# Side-chain swaps in a minibinder for an Anoxybacillus sulfur transfer protein

The target is a sulfur transfer protein involved in thiamine biosynthesis, from Anoxybacillus.

Target sequence: MRCIINGEMIDLPAHIRTVAQLLHHFHIHEKIAIVEINMEIIPKAHYGHKQIADGDRIEIVHFVGGG

Starting binder sequence: EPLTIAELMERALAELRRLLSGLPIERIELREIEPGVYRIEVDFRTKGGRRETVKSSIRMTDDQAEDGFIVLVHRTAREVVRIAAQ

Co-folded model of the target and the binder:
């Protein structure tokens, strides 16, 4: 499937279906990430079940340095 | 003490001005356009001298406001920087 992630067109492997899987694919810990899909903030509690669809516009803001 | 929505909006505008420092920015405006929906508008000039406007919006609840303004600011800044280089 293809999504726009942080302004770039990205082809994702077919097994990436949830926000949690997307973050893991990019090696981003869920606790340090803010995710918006199609202008809507996704609560962290929903990352495990929030589905990603073809053509979604996704913003990921994450903080380095651990925590 | 938690920041109010108004204080978060002020912080968002300040951060956006910082991220766009050095660019020919003519206007930056942040406002609530509908209940829970916030929009930033940025008027600026590109490298080629063309006037452009970027408009970015986000829907959020009050408890999402801190994260929501962070995303809105970063998304807006990226788009302005991309277009300004044209």
């Amino acid at each position: 499937m293809r999504c726009i992630i942080n302004g770039e067109m990205i082809d994702l492997p077919a097994h990436i279906r949830t926000v949690a899987q997307l973050l893991h694919h990019f090696h981003i810990h869920e606790k340090i990430a803010i995710v918006e899909i199609n202008m809507e903030i996704i609560p962290k509690a929903h990352y495990g079940h929030k589905q990603i669809a073809d053509g979604d516009r996704i913003e990921i803001v994450h903080f380095v340095g651990g925590g | 003490e938690p920041l109010t929505i108004a204080e978060l909006m002020e912080r968002a505008l300040a951060e956006l001005r910082r991220l766009l420092s050095g660019l020919p920015i003519e206007r930056i405006e942040l406002r609530e356009i509908e209940p829970g929906v916030y929009r930033i508008e940025v008027d600026f000039r590109t490298k080629g001298g063309r006037r452009e406007t970027v408009k970015s919006s986000i829907r959020m609840t009050d408890d999402q406001a801190e994260d929501g303004f962070i995303v809105l600011v970063h998304r807006t800044a990226r788009e302005v920087v991309r277009i300004a280089a044209q």

Every structure here, and every gain, loss or lack of change, is estimated by computation rather than measured.

## The binder's third strand and second helix

What does S57A+I70V+R75P do to the starting binder?

It is predicted to be strongly deleterious, and no reliable complex emerges. In the starting binder, Ser57 only grazes the target, Ile70 rests against the target's Ile34 and Phe63, and Arg75 forms a salt bridge with its Glu36. Proline removes that charge and tends to break helices, making it a likely culprit, though the swaps cannot be separated.

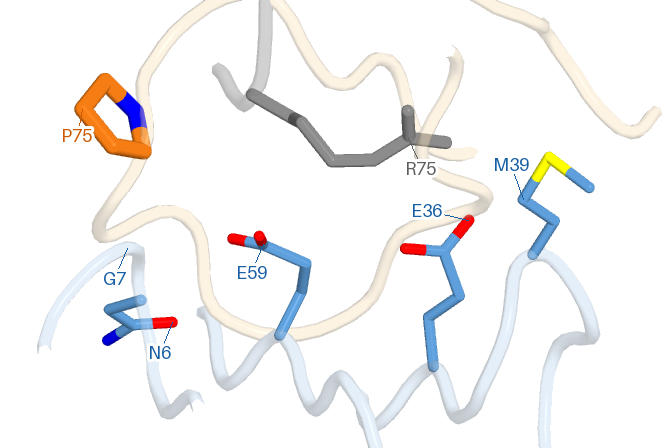
R75P, overlaid on the earlier design's pose near the target's Glu36 and Glu59, with the old side chain gray, the new one orange and target residues blue. Dashes in these pictures mark polar contacts in a single prediction; the text follows the consensus of the predictions, so the two can differ.

How does I58P+R59N+H74E fare?

This design is also predicted to be strongly deleterious, with no dependable placement on the target. The binder's Ile58 originally contacts the target's Glu36 and Ile41, Arg59 makes a backbone-to-backbone hydrogen bond with its Met39, and His74 lies against its Val61. Proline could distort the strand, and glutamate may be a poor neighbor for valine.

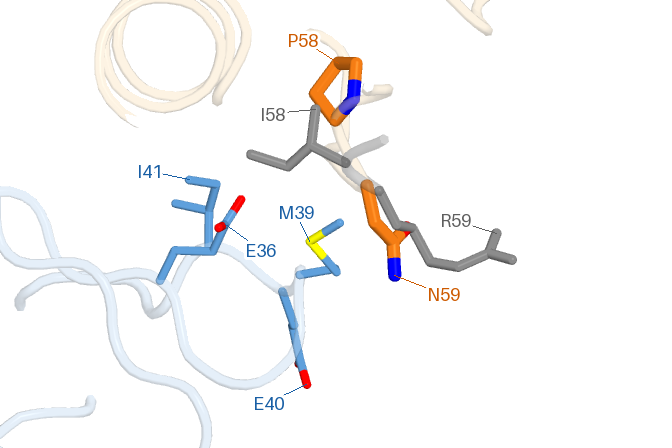
R59N and I58P beside the target's Glu36, Met39, Glu40 and Ile41.

What about R59K by itself?

The swap is predicted to be neutral. The binder's Lys59 makes the same backbone hydrogen bond to the target's Met39 as arginine, which makes sense for a bond that uses no side-chain atoms. The starting design remains the running best.

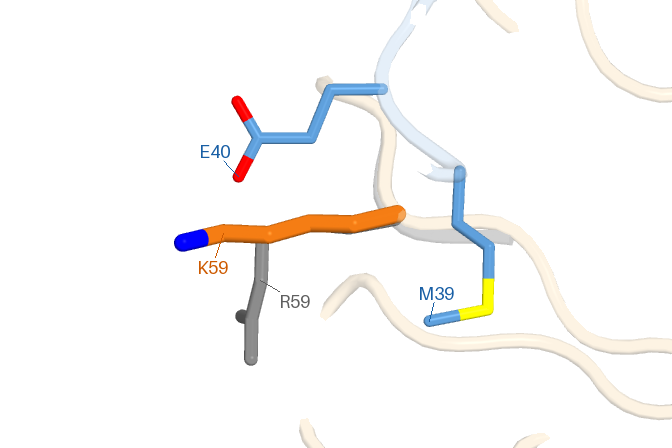
R59K with the target's Met39 and Glu40.

What follows from I58V+R75E+R78Q?

The combination is predicted to be deleterious. The binder's shorter Val58 keeps the target's Ile41 but loses Glu36. Glu75 replaces a salt bridge with a negative charge close to the target's Glu36 and Glu59. Gln78 still touches the target's Asn6, but lacks arginine's hydrogen bond to that backbone and its salt bridge with Glu59. This acidic patch probably prefers positive partners, although no swap is isolated.

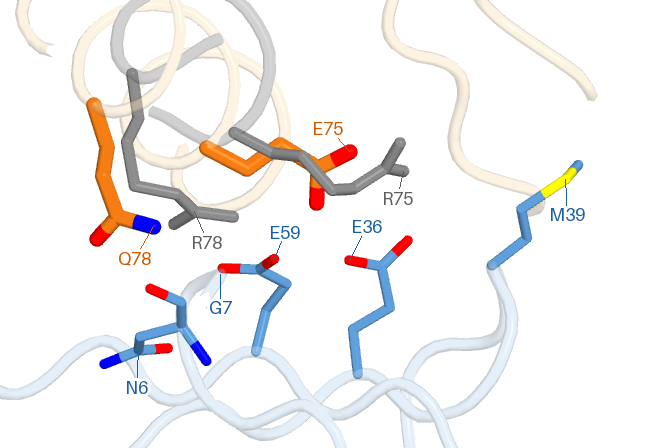
R75E and R78Q facing the target's Asn6, Glu36 and Glu59.

## Around the target's Ile34 and Ile41

What happens with D67W+G68R?

The pair is predicted to be strongly deleterious, leaving the binding arrangement uncertain. In the running best, Asp67 touches the target's Ile34 and pairs with its Lys44, while Gly68 just brushes its Ile41. The swaps remove a negative charge and add considerable bulk, which may crowd the interface.

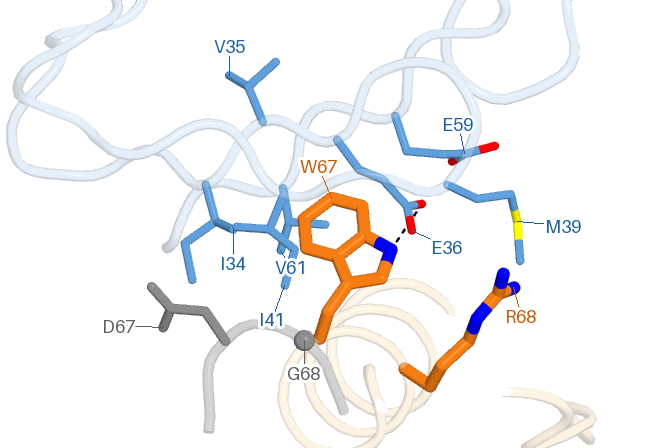
D67W and G68R near the target's Ile34, Glu36 and Ile41.

And G68R alone?

Even alone, it is predicted to be strongly deleterious. The binder's Arg68 does reach the target's Ile41, but Ile58 loses both Glu36 and Ile41, and Arg59 loses its backbone bond to the target's Met39. The long side chain seems to pry the binder's strand away, so a local contact comes at a high price.

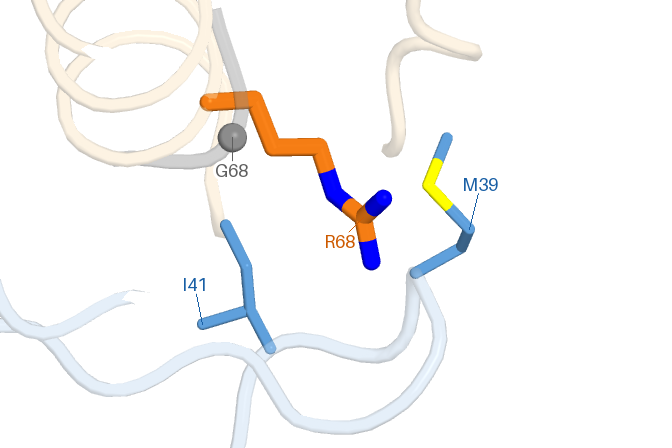
G68R next to the target's Met39 and Ile41.

## The target's Asn6 and Glu59

Can lysine stand in for arginine in R78K?

The exchange is predicted to be deleterious. The binder's Lys78 retains the hydrogen bond to the target's Asn6 backbone and the salt bridge with Glu59, but no longer nestles against Asn6. The binder's Val71 also loses touch with the target's Glu59. Arginine's broad, flat tip may provide a fit that charge alone cannot.

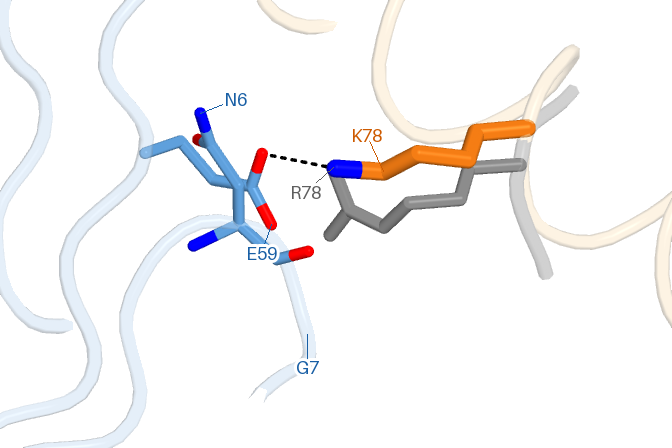
R78K with the target's Asn6, Gly7 and Glu59.

## The target's Ile34 and Phe63

What is the effect of I70T?

I70T is predicted to be deleterious. The binder's Ile70 spans the target's Ile34 and Phe63, whereas threonine reaches only Ile34. A shorter, more polar side chain probably covers this hydrophobic surface less well.

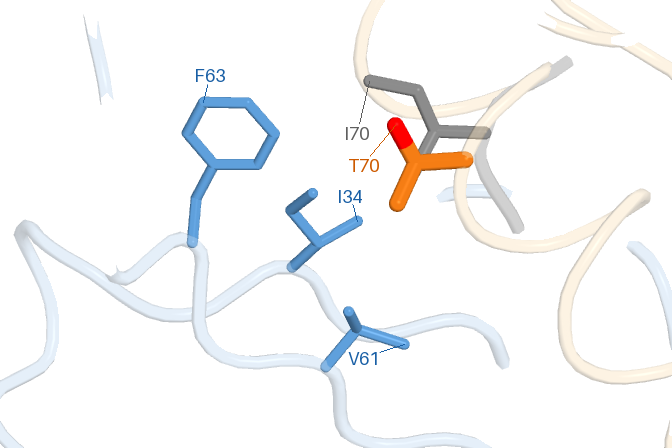
I70T among the target's Ile34, Val61 and Phe63.

How does I70A compare with the running best?

It too is predicted to be deleterious. The binder's Ala70 makes only glancing contact with the target's Ile34 and Phe63. Since alanine is nonpolar, the two results together suggest that this position needs reach as well as hydrophobic character.

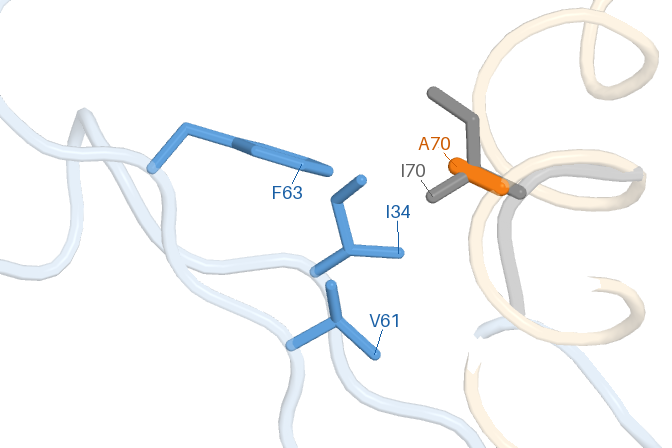
I70A opposite the target's Ile34, Val61 and Phe63.

## The target's Ile41 and Lys44

What does Q64F+D67L bring?

The change is predicted to be strongly deleterious, and yields no trustworthy model of the complex. The binder's Gln64 lies against the target's Ile41 and hydrogen-bonds to its backbone, while Asp67 pairs with the target's Lys44. Phenylalanine and leucine side chains can make neither polar interaction, which may explain the result.

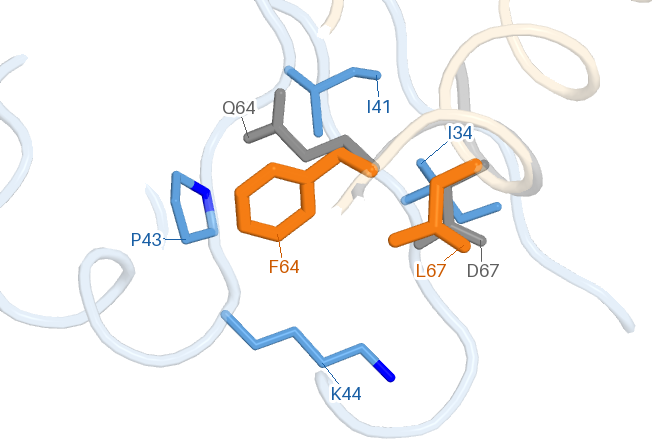
D67L and Q64F near the target's Ile34, Ile41, Pro43 and Lys44.

## Along the binder's second helix

What comes of I83A?

This swap is predicted to be beneficial, and the design becomes the running best. Neither isoleucine nor alanine at binder position 83 contacts the target consistently, but the neighboring Arg82 gains a hydrogen bond to the backbone of the target's Gly7. The effect looks indirect, perhaps a small adjustment of the helix end.

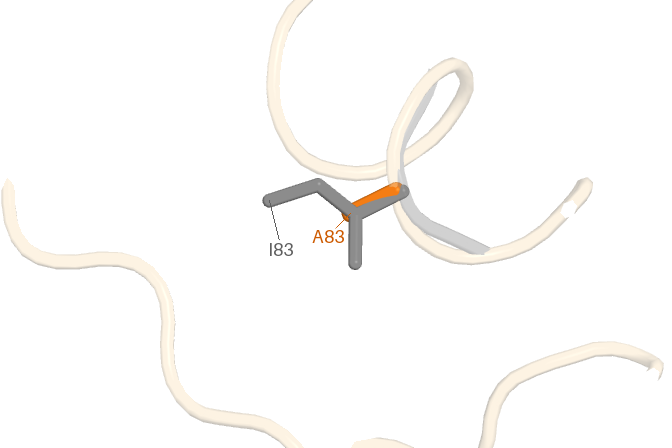
I83A, with no target residue close enough to be drawn.

With Ala83 in place, what does V71M do?

It is predicted to be deleterious. The binder's Val71 touches the target's Ile34, Glu36, Ile41 and Glu59, and methionine extends this to Val35, Ile60 and Val61. Meanwhile, the binder's Arg82 loses its bond to the target's Gly7. A larger residue at this central spot may shift the helix, so more contact need not mean a better fit.

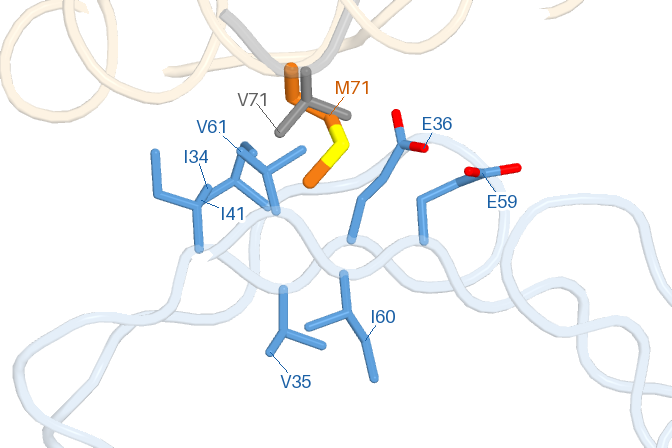
V71M surrounded by the target's Ile34, Glu36, Ile41, Glu59 and Val61.

How does H74Q+R75K turn out?

The pair is predicted to be beneficial and joins Ala83 in the running best. The binder's Gln74 rests against the target's Val61 as histidine did, and Lys75 preserves both the salt bridge with the target's Glu36 and the contact with Glu59. The binder's Ser57 now settles against the target's Met39. These similar contacts do little to explain the gain, and neither swap can claim it alone.

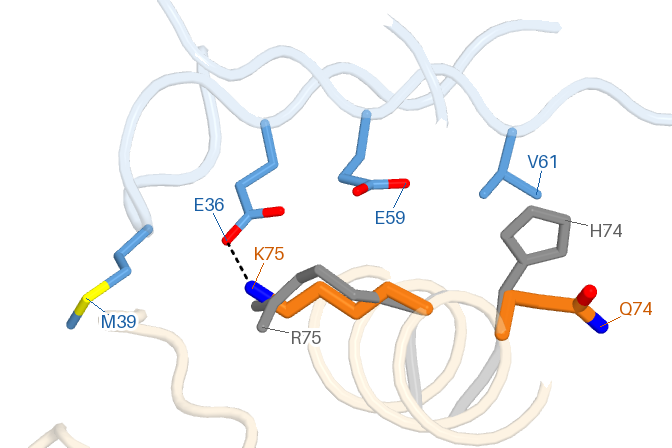
R75K and H74Q by the target's Glu36, Glu59 and Val61.

## Across the strand and helix faces

What happens when this binder takes R59E+D67E+R78Y?

The design is predicted to be strongly deleterious, with no convincing bound arrangement. In the running best, Arg59 also forms a salt bridge with the target's Glu40, which glutamate could repel. Glu67 lengthens the side chain that pairs with the target's Lys44, and Tyr78 removes the charge facing its Glu59. Any of these could contribute.

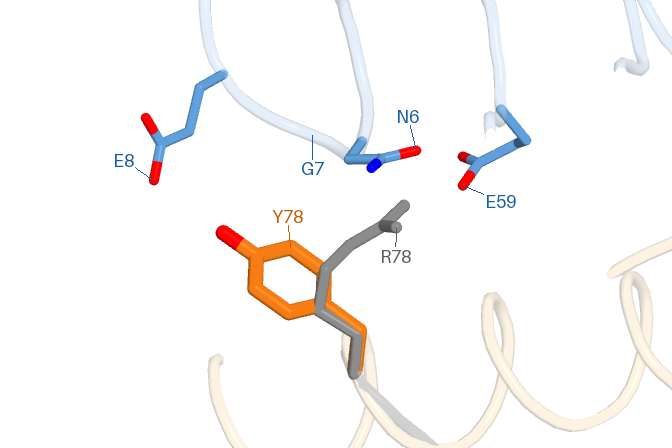
R78Y, overlaid on the earlier design's pose, near the target's Asn6, Gly7, Glu8 and Glu59.

What about R59I+Q64W+I70M?

These swaps together are predicted to be strongly deleterious. The binder's Ile59 keeps the backbone bond to the target's Met39 and touches Met39 and Glu40, but gives up the Glu40 salt bridge. Trp64 adds the target's Pro43 to the existing Ile41 contact, and Met70 retains its Ile34 and Phe63. The lost charge pair may matter, but the contacts do not clearly explain so large a drop.

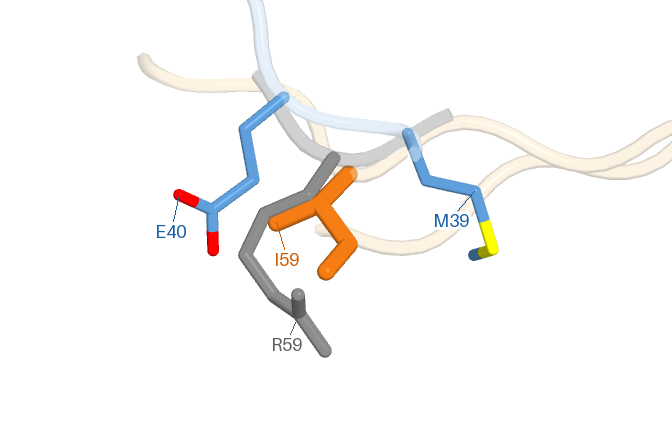
R59I alongside the target's Met39 and Glu40.

What difference does Q64M make?

Its effect is predicted to be neutral, so the running best keeps Gln64. That glutamine touches the target's Ile41, here without the earlier hydrogen bond, and methionine reaches Pro43 as well. However, the binder's Arg82 loses its bond to the target's Gly7, and the gain and loss may offset each other.

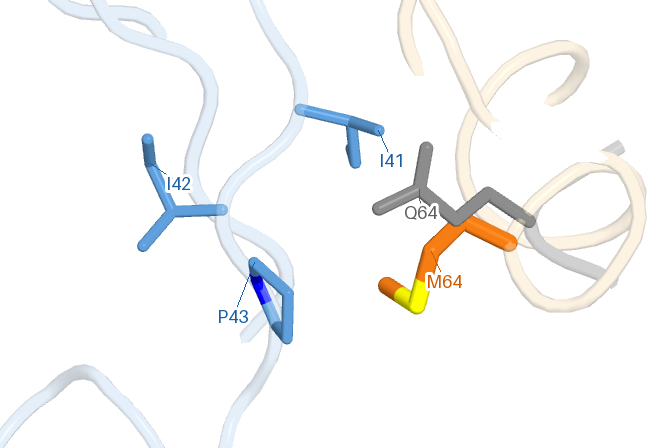
Q64M near the target's Ile41, Ile42 and Pro43.

How does S57F+D67F+K75R perform?

The set is predicted to be strongly deleterious. The binder's Phe57 keeps the contact with the target's Met39, and Arg75 makes the same contacts as lysine. Phe67 touches the target's Ile34 and Phe63 but forfeits the Lys44 salt bridge. The binder's Val71 gains the target's Val61, while Ile70 loses Ile34. The ring at 67 may displace Ile70, though the swaps are not separated.

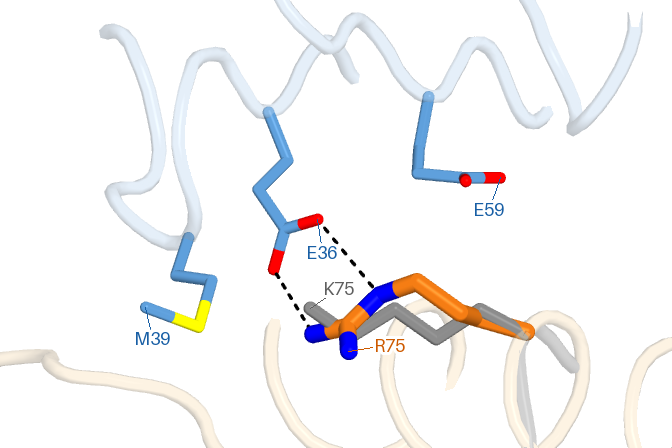
K75R with the target's Glu36, Met39 and Glu59.

## The rim of the interface

What does R78Y do on its own?

Taken singly, it is predicted to be deleterious. The binder's Tyr78 touches the target's Gly7 and hydrogen-bonds to Glu8, abandoning arginine's interactions with Asn6 and Glu59. As with lysine, the replacement seems unable to match arginine's combination of charge, hydrogen bonding and close fit.

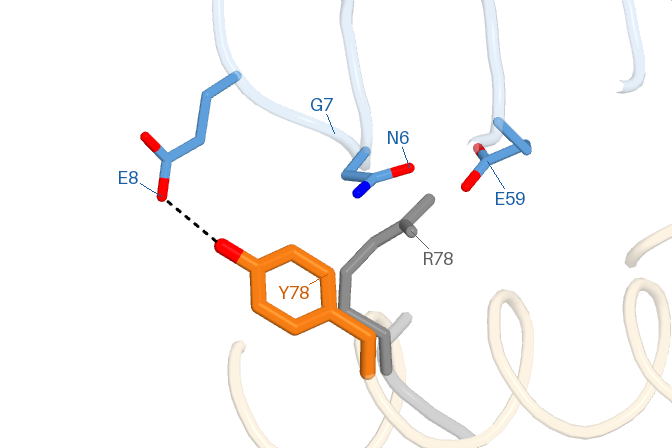
R78Y among the target's Asn6, Gly7, Glu8 and Glu59.

What results from E1N+E66D+G68A?

This combination is predicted to be beneficial and becomes the running best. Binder positions 1 and 66 have no lasting target contact before or after. Ala68 sits against the target's Ile41, which glycine only skimmed. A methyl group may fill a space too small for arginine, and alanine generally favors helices, but the credit belongs to the swaps as a group.

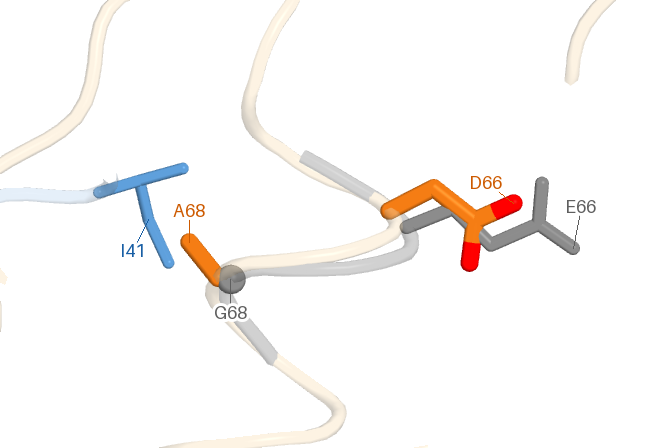
G68A and E66D, shown with the target's Ile41.

## The resulting binder

The best design overall carries E1N+E66D+G68A+H74Q+R75K+I83A, and is predicted to be a large improvement on the start, with a confidently modelled interface.

Final binder sequence: NPLTIAELMERALAELRRLLSGLPIERIELREIEPGVYRIEVDFRTKGGRRETVKSSIRMTDDQADDAFIVLVQKTAREVVRAAAQ

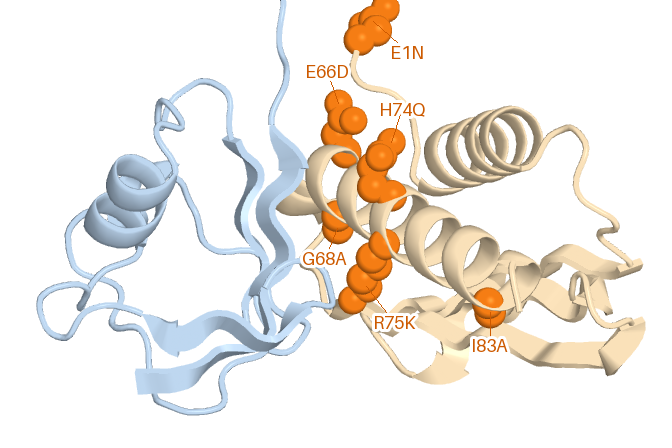
The whole final complex, with the target pale blue, the binder pale orange and side chains that differ from the start as orange spheres.

## What this target wants from a binder

The predictions favor closely fitted side chains over the target's hydrophobic surface. Binder Ile70 covers the target's Ile34 and Phe63, compact Val71 meets its Ile34, Glu36 and Glu59, and Gln74 lies against its Val61. The binder's Ile58, Gln64 and small Ala68 gather around the target's Ile41. Binder Asp67 touches the target's Ile34, although its salt bridge with Lys44 is absent from the final model.

They also favor positive charges opposite the acidic residues: binder Lys75 for the target's Glu36, and Arg78 for its Glu59 and Asn6. With alanine at binder position 83, Arg82 in the final model bonds to the target's Asn6 and Gly7 backbone and pairs with Glu8. On the binder's strand, Ser57 touches the target's Met39 and position 59 bonds to its backbone, with arginine or lysine serving equally in the starting design.

The single swaps argue against arginine at binder position 68, methionine at 71, shrinking Ile70 and replacing Arg78. With less certainty, since they appear only in combinations, the predictions also discourage proline in the contacting strand or helix, glutamate facing the acidic patch, and large hydrophobic residues at 67.